The starting design is a 121-residue nanobody directed at a PqqD family protein from an Ignavibacteria bacterium.

Target sequence: MKLQKNLALSESGFAFHSSTGDTFLLNDTGNFILHLIQSGNNEAEILNSVIEEFDVEKNIAEKDLIDFISRIKNFNLIEAE

Starting design: QVQLVESGGGLVQAGGSLRLSCAASGFSDPVWRMEWYRQAPGKEREGLASIESSGHGTRYADSVKGRFTISRDNAKNTVYLQMNSLKPEDTAVYYCNVLDELSRGIYLIYWGQGTQVTVSA

Backbone model:
């Protein structure tokens, strides 16, 4: 799973899609996940990192991550596989 | 097609008042948050005020607190900035933005083109 090549991330939660000119704002969890994707982490590695960083229950985190990945795919923030 | 149009800018003497408006079109529902920013020449864009769709959760920068009031009309998807007791240092281009919630924790930001406010001594 890879970020779109034209997506630039900031540490403050902004994501800029240079091909469309769109600017997105993500909350802390979403920003954390996007940076993990940028670093080459797979979904299982991302889940473990989210649980540890935010001290969230595994079943809740797993469902939220699956939903989040589906939505960022729909918004063209990650490449289709 | 989404469009943000600021209006109400102009030239005013120090101590005067102006009311800015920003109409957001192309949205079916009230947007989650609307904000005002300004940028003076040679300075970074400064956040001034924000308001959520409920009309609650207003926030103000210290530089404008007590002088500026943000309000919104959800039926028109329009945000207002009432600016009182204006000072020459309030001279800037004023921008509105809207944050449209795409999903929980993900917002798409739209910016207006800005309206000039000039406060003469």
């Amino acid at each position: 799973m890879k970020l779109q090549k034209n997506l630039a991330l900031s540490e403050s939660g902004f994501a800029f899609h240079s091909s469309t000119g769109d600017t997105f704002l993500l909350n802390d969890t979403g920003n954390f996940i996007l940076h993990l994707i940028q670093s080459g982490n797979n979904e299982a590695e991302i889940l473990n990192s989210v649980i540890e960083e935010f001290d969230v229950e595994k079943n809740i985190a797993e469902k939220d991550l699956i939903d989040f990945i589906s939505r960022i795919k729909n918004f063209n923030l990650i490449e289709a596989e | 097609q989404v469009q943000l149009v600021e209006s109400g800018g102009g030239l005013v003497q120090a101590g005067g008042s102006l009311r800015l408006s920003c109409a957001a079109s192309g949205f079916s529902d009230p947007v989650w948050r609307m904000e005002w920013y300004r940028q003076a020449p040679g300075k970074e864009r400064e956040g001034l005020a924000s308001i959520e769709s409920s009309g609650h959760g207003t926030r103000y920068a210290d530089s404008v607190k007590g002088r500026f009031t943000i309000s919104r009309d959800n039926a028109k998807n329009t945000v207002y900035l009432q600016m009182n007791s204006l000072k020459p240092e309030d001279t800037a281009v004023y921008y509105c933005n809207v944050l449209d919630e795409l999903s929980r924790g993900i917002y798409l930001i739209y910016w207006g083109q800005g309206t000039q406010v000039t406060v003469s001594a």

Residues are numbered sequentially along each chain, not by an antibody scheme. All structures and effects described here come from computational prediction, not from measurement.

The nanobody meets the target through CDR3, which lies alongside a target strand. Binder G105, Y107 and I109 form backbone hydrogen bonds with target N27, L25 and T23, respectively. Binder L102, I106 and L108 cover a largely hydrophobic surface formed by the target's strand residues F24 and L26 and helical residues F68 and F75, while Y107 and I109 rest on target L25. Each trial makes replacements in the best binder so far, called the parent.

## Trial 1: L102E

L102E seems to diminish affinity in the prediction. The parent's leucine lies against target F24 and F75, whereas the variant cannot be placed reliably. A carboxylate is costly to bury and is probably a poor partner for these aromatic rings.

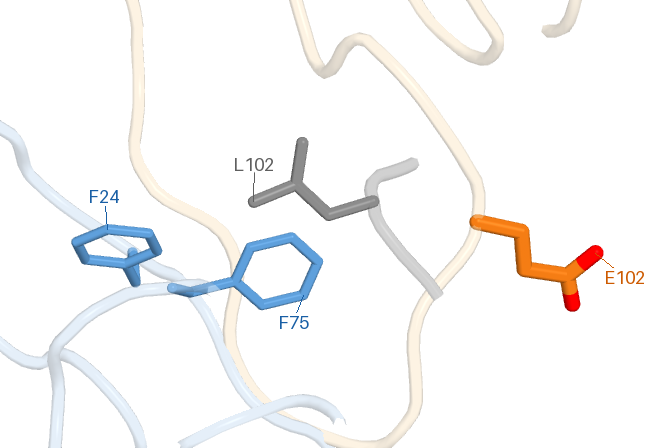
L102E near target F24 and F75, with the variant laid onto the parent's pose, the old side chain gray, the new one orange and target residues blue. Here and below, any dashes link polar atoms that lie close in one sampled model; the discussion ignores those that don't recur across predictions.

## Trial 2: L102Y+L108I

L102Y+L108I is predicted to yield a much looser binder. Both original leucines touch target F24, with L102 also reaching F75 and L108 reaching D22. The variant has no dependable binding mode, and this trial alone cannot separate the added bulk at 102 from the altered branching at 108.

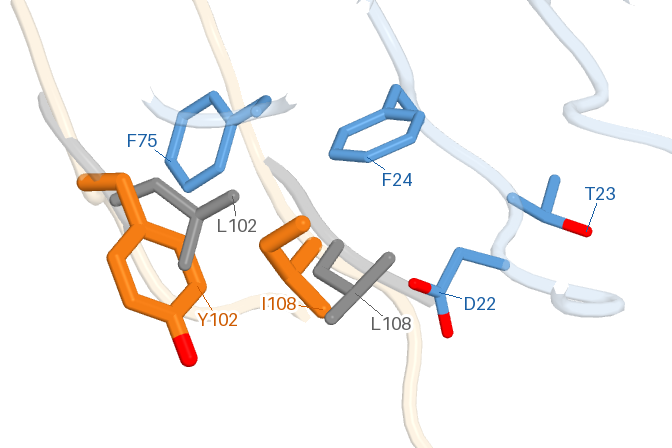
L102Y+L108I with target D22, F24 and F75.

## Trial 3: L102V+I109D

When L102V+I109D is introduced, predicted binding is greatly weakened, and the complex becomes uncertain. Valine shortens the side chain facing target F24 and F75, while aspartate puts a charge where isoleucine covered target F14 and L25. Either could be responsible.

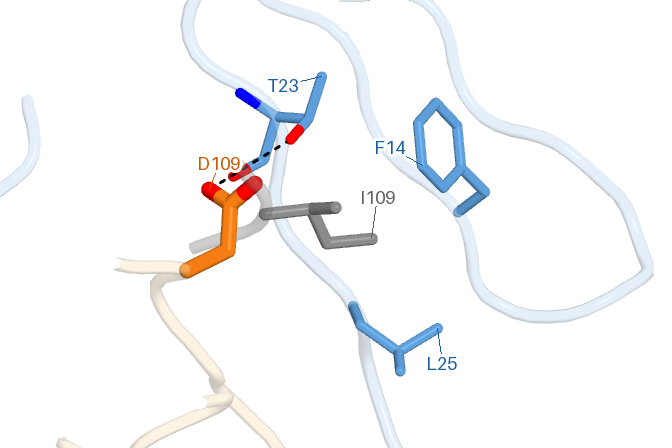
I109D with target F14, T23 and L25.

## Trial 4: R104N+G105S+I106R

Set against the parent, R104N+G105S+I106R shows far inferior predicted binding. Binder R104 has no persistent contact to lose, but G105 bonds to the backbone of target N27, and I106 sits against target L26 and F68. Arginine in that nonpolar site is a plausible cause, though no trustworthy pose is available to support this.

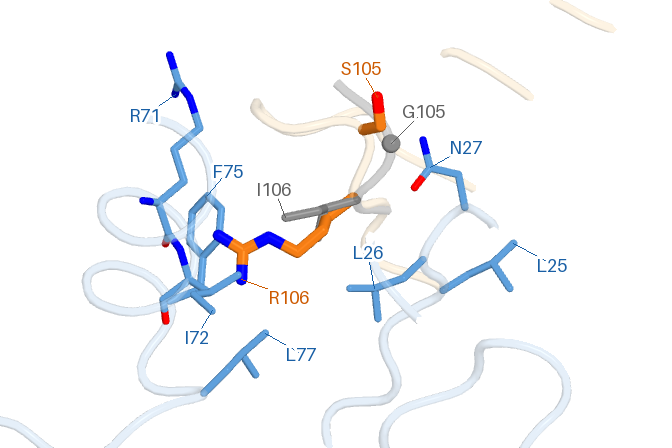
G105S and I106R laid onto the parent's pose, near target L26, N27 and R71.

## Trial 5: S103G+G105S+I106L

The S103G+G105S+I106L variant is predicted to be much the weaker binder, again without a settled pose. Glycine removes the side chain touching target R71 and F75, and leucine reshapes the one facing L26 and F68. G105S is shared with the previous trial, which casts suspicion on it without isolating it.

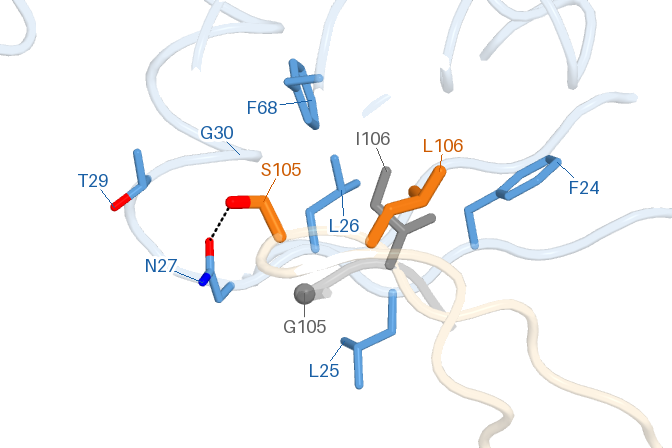
G105S and I106L with target L26, N27 and F68.

## Trial 6: L99M

The binder with L99M is a predicted hit comparable to the parent. Leucine only grazes target L25, and the longer methionine settles against it. The added contact brings no evident benefit, and the starting design remains the parent.

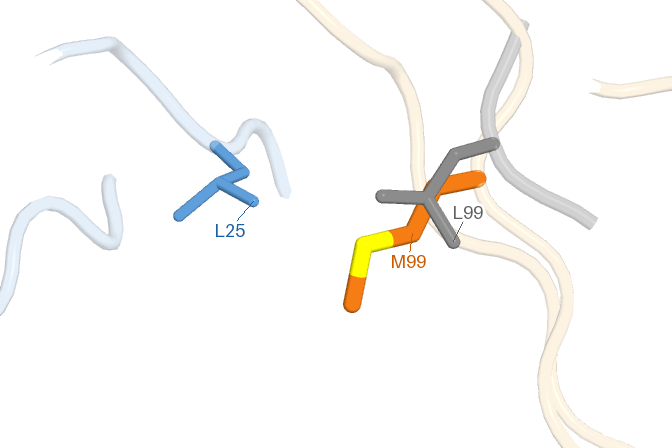
L99M beside target L25.

## Trial 7: L108I

L108I seems to enhance predicted affinity and is carried forward. Isoleucine keeps target F24 and exchanges D22 for F75, a more suitable partner for a hydrocarbon side chain. Nearby, binder I106 reaches target F24, the L102 backbone hydrogen-bonds to target R71, and S103 bonds to target D67, although I109 leaves target L25. Since L108I helps alone, the loss in trial 2 probably arose from L102Y.

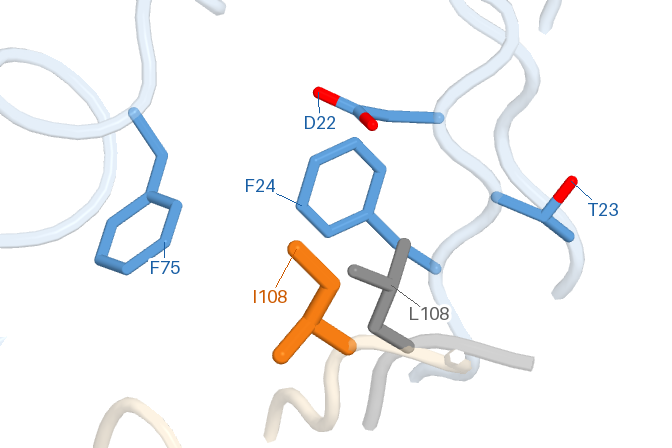
L108I with target D22, F24 and F75.

## Trial 8: D100L+I106L

D100L+I106L is predicted to yield a tighter binder, which becomes the parent. Position 100 makes no lasting contact before or after, and L106 touches target F24, L26 and F68 just as isoleucine did, so these contacts do not explain the gain.

The surroundings do shift. Binder D29, in CDR1, forms a salt bridge with target R71, L102 leans on the same arginine, and I108 reaches target D22, while S103 loses its hydrogen bond to target D67 and its contact with R71. Neither replacement can be credited alone.

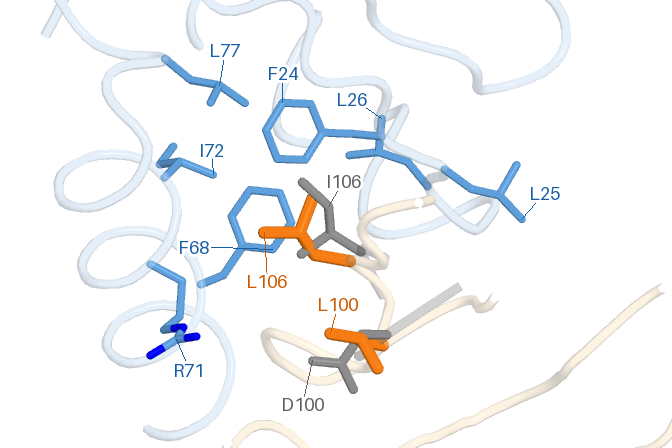
D100L+I106L with target F24, L26 and F68.

## Trial 9: L99F+S103T+G105L

When L99F+S103T+G105L is introduced, predicted binding is improved, and all three replacements are kept. F99 retains the contact with target L25, and T103 touches target R71 as well as D67. L105 preserves the backbone bond to target N27 and adds a side chain against N27, T29, G30, D64 and F68. The backbone of binder R104 also bonds to target N27.

Filling the space between the target's helices is an attractive explanation, though the three effects are not separated. Position 105 evidently need not be glycine.

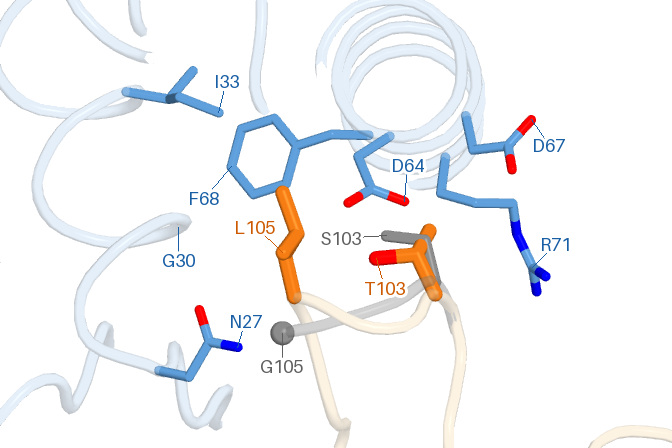
S103T and G105L with target N27, G30, D64, D67, F68 and R71.

## Trial 10: D29F+I108P

Compared with the parent, D29F+I108P has far inferior predicted binding. Binder F29 trades the salt bridge with target R71 for contact with F75, and P108 keeps target F24 and F75 but loses D22. Although binder I109 gains target F24 and L25, L102 leaves F24, T103 leaves D67 and L105 leaves D64. Proline may distort the paired strand, or the lost salt bridge may unsettle the loop.

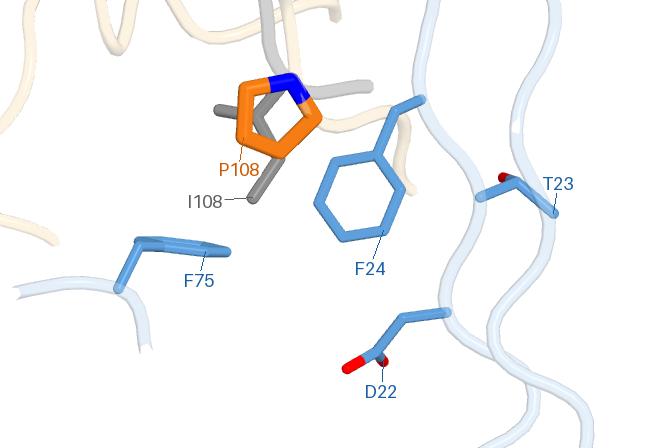
I108P with target D22, F24 and F75.

## Trial 11: F99K+L106T

The F99K+L106T variant is expected to be by far the weaker binder. Lysine gives up the contact with target L25, and the small, polar threonine keeps only F68 of the target's F24, L26 and F68. Binder W32 and Y107 also lose target L25, and the salt bridge to target R71 disappears. Hydrophobic cover is reduced on both faces of the target strand, which probably accounts for the loss.

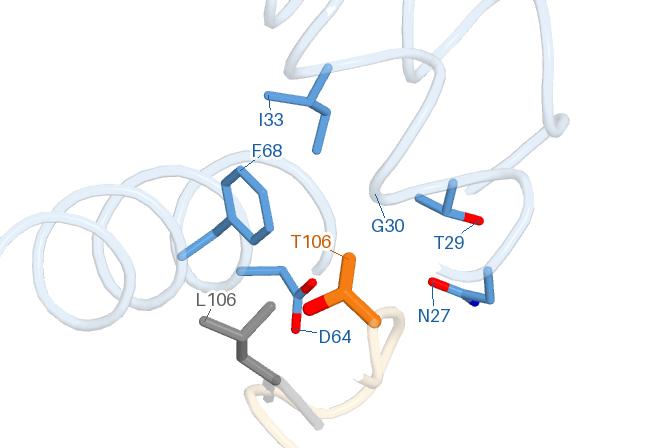
L106T near target N27, G30 and F68, with the old binder laid onto the new pose.

## Trial 12: R104G+Y107M

The binder with R104G+Y107M is a weaker predicted hit than the parent. Both positions retain their backbone bonds, but glycine removes the salt bridge that R104 makes with target D64 in the parent. Methionine loses the tyrosine's side-chain contact with target L25, and binder W32 loses L25 too. Either replacement may contribute.

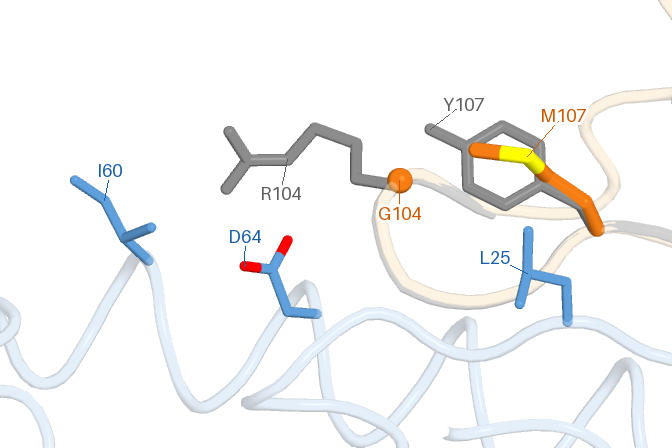
R104G+Y107M with target L25, I60 and D64.

## Trial 13: Y107V+Y110E

Y107V+Y110E seems to diminish predicted affinity sharply. Valine still bonds to and touches target L25. At 110, a tyrosine that merely brushes target F75 becomes a glutamate close to target D22, and binder I109 loses target F14. Repulsion between the carboxylates is a likely factor, possibly compounded by the smaller side chain at 107.

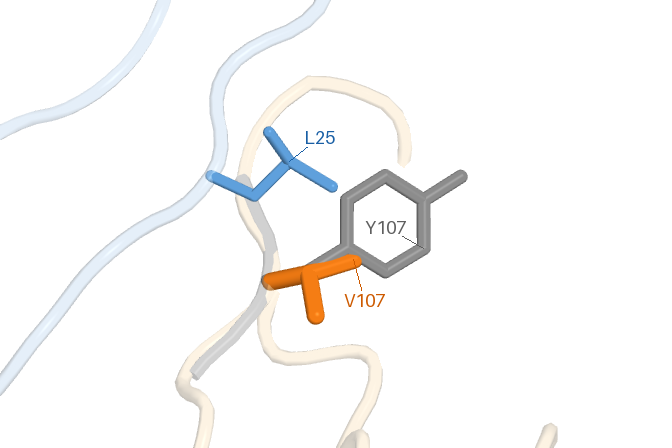
Y107V beside target L25.

## Trial 14: L102W+L105E

L102W+L105E is predicted to yield a much looser binder with no reliable placement. Tryptophan may be too large for the leucine's site among target F24, R71 and F75. Glutamate would bring a charge beside target F68 and the acidic D64. The two possible penalties cannot be told apart.

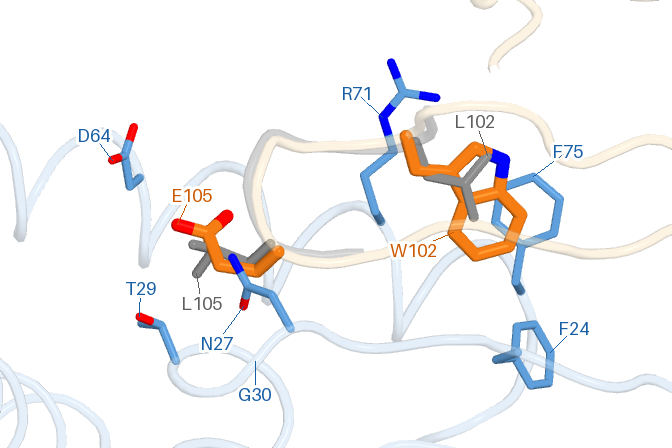
L102W+L105E with target F24, N27, D64, R71 and F75.

## Trial 15: L105G+Y107M

When L105G+Y107M is introduced, predicted binding is weakened. Glycine keeps the backbone bond to target N27 but empties the site between the helices. M107 retains its contacts with target L25 this time, yet binder W32 again loses that residue. Binder R104 also loses its bond to target N27, while T103 gains target F68. The result is consistent with a useful side chain at 105, although Y107M is present in trial 12 too and may share the cost.

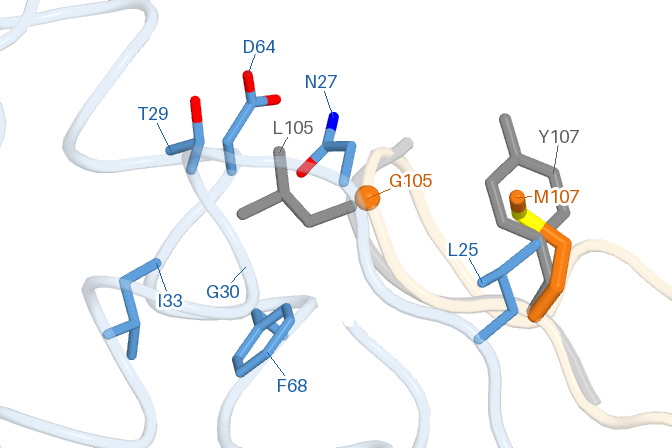
L105G+Y107M with target L25, N27, G30, D64 and F68.

## Trial 16: F99M+L105M+Y107I

Set against the parent, F99M+L105M+Y107I shows inferior predicted binding. All three positions keep their target partners, and M105 additionally reaches target I33. Binder W32 loses target L25, and I109 shifts from target F14 to L25. The contacts offer no clear cause, though replacing both aromatic rings around target L25 may loosen the fit.

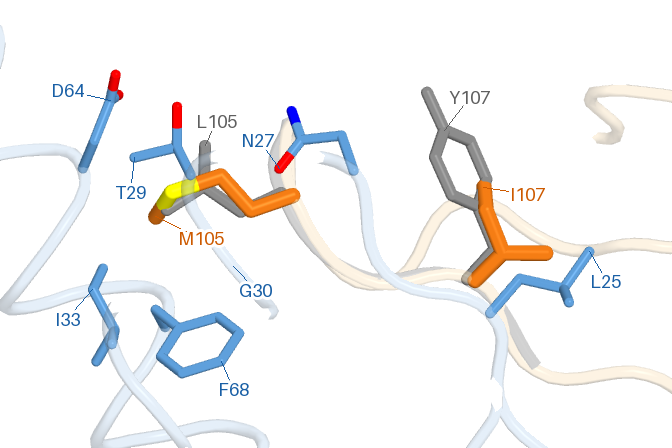
L105M and Y107I with target L25, N27, I33 and F68.

## Trial 17: L105I

The L105I variant is predicted to be neither stronger nor weaker, and the parent is retained. Isoleucine reproduces the backbone bond to target N27 and the contacts with N27, T29, G30, D64 and F68. This site appears to accept either branching pattern in a hydrophobic side chain of this size.

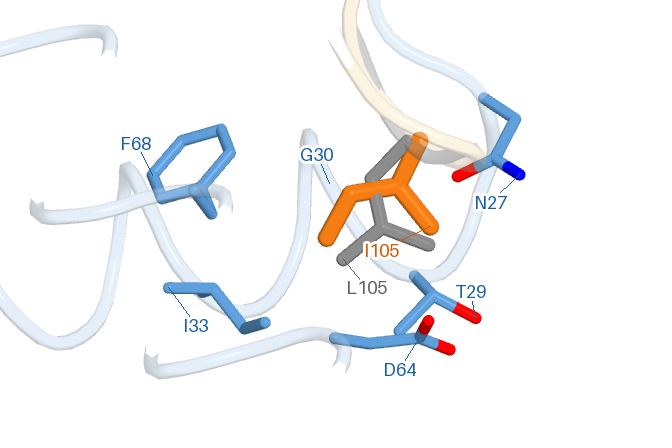
L105I with target N27, T29, G30, D64 and F68.

## Trial 18: D29S+L105Q+Y107H

The binder with D29S+L105Q+Y107H is a weaker predicted hit. Serine abolishes the salt bridge with target R71, which binder L102 also ceases to rest against. Q105 loses target D64, and H107 keeps only its backbone bond with target L25. The backbone pairing survives, suggesting that side-chain losses, in some combination, are responsible.

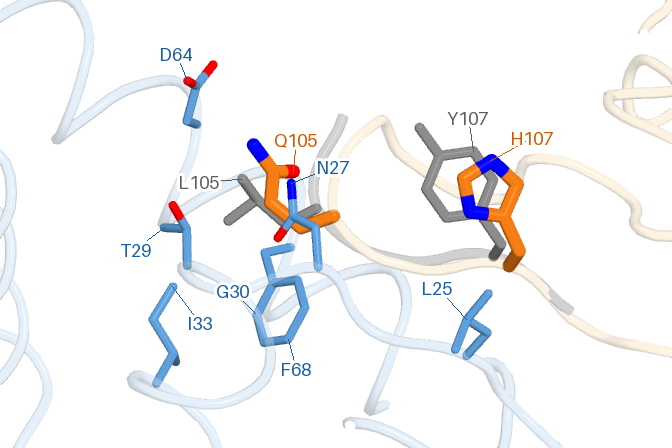
L105Q and Y107H with target L25, N27, D64 and F68.

## Trial 19: R104H

R104H seems to leave predicted affinity intact, and the parent stays. Histidine keeps the backbone bond to target N27 but forms no salt bridge with D64. That bridge therefore appears dispensable, so the loss in trial 12 more likely reflects Y107M or the flexibility of glycine.

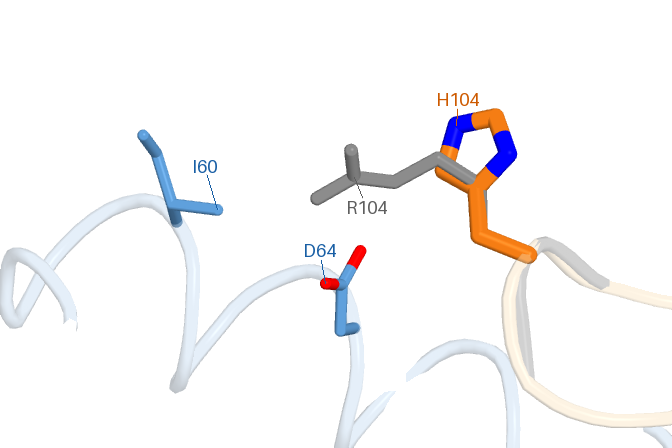
R104H near target I60 and D64.

## The resulting design

The best design overall is that of trial 9, which carries L99F+D100L+S103T+G105L+I106L+L108I. It is predicted to bind far better than the starting design, and its interface is modelled with confidence.

Final sequence: QVQLVESGGGLVQAGGSLRLSCAASGFSDPVWRMEWYRQAPGKEREGLASIESSGHGTRYADSVKGRFTISRDNAKNTVYLQMNSLKPEDTAVYYCNVFLELTRLLYIIYWGQGTQVTVSA

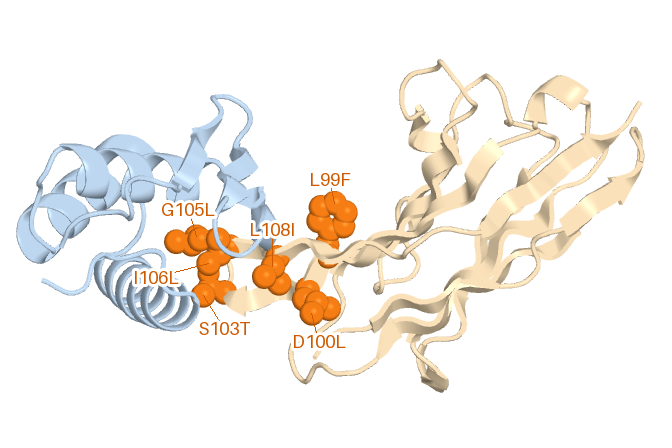
The whole final complex, with the target pale blue, the binder pale orange and side chains that differ from the start as orange spheres.

The predictions favor a CDR3 that pairs through its backbone at 105, 107 and 109 with target N27, L25 and T23, with hydrophobic side chains on both faces. Over target F24, L26, F68 and F75, they favor medium-sized aliphatic residues: leucine at 102 and 106, and isoleucine at 108. Leucine or isoleucine at 105 fills the site beside target G30 and F68. On the other face, binder W32, F99 and Y107 cover target L25, and I109 meets target F14.

At the polar edge, the favored design has binder D29 paired with target R71 and T103 against target D67 and R71, while 104 accepts arginine or histidine. The predictions disfavor glutamate at 102. On the less direct evidence of combined replacements, they also disfavor aromatic or smaller residues there, charged or small polar residues at the other hydrophobic positions, proline at 108, an acid at 110 near target D22, and loss of either the aspartate at 29 or the tyrosine at 107.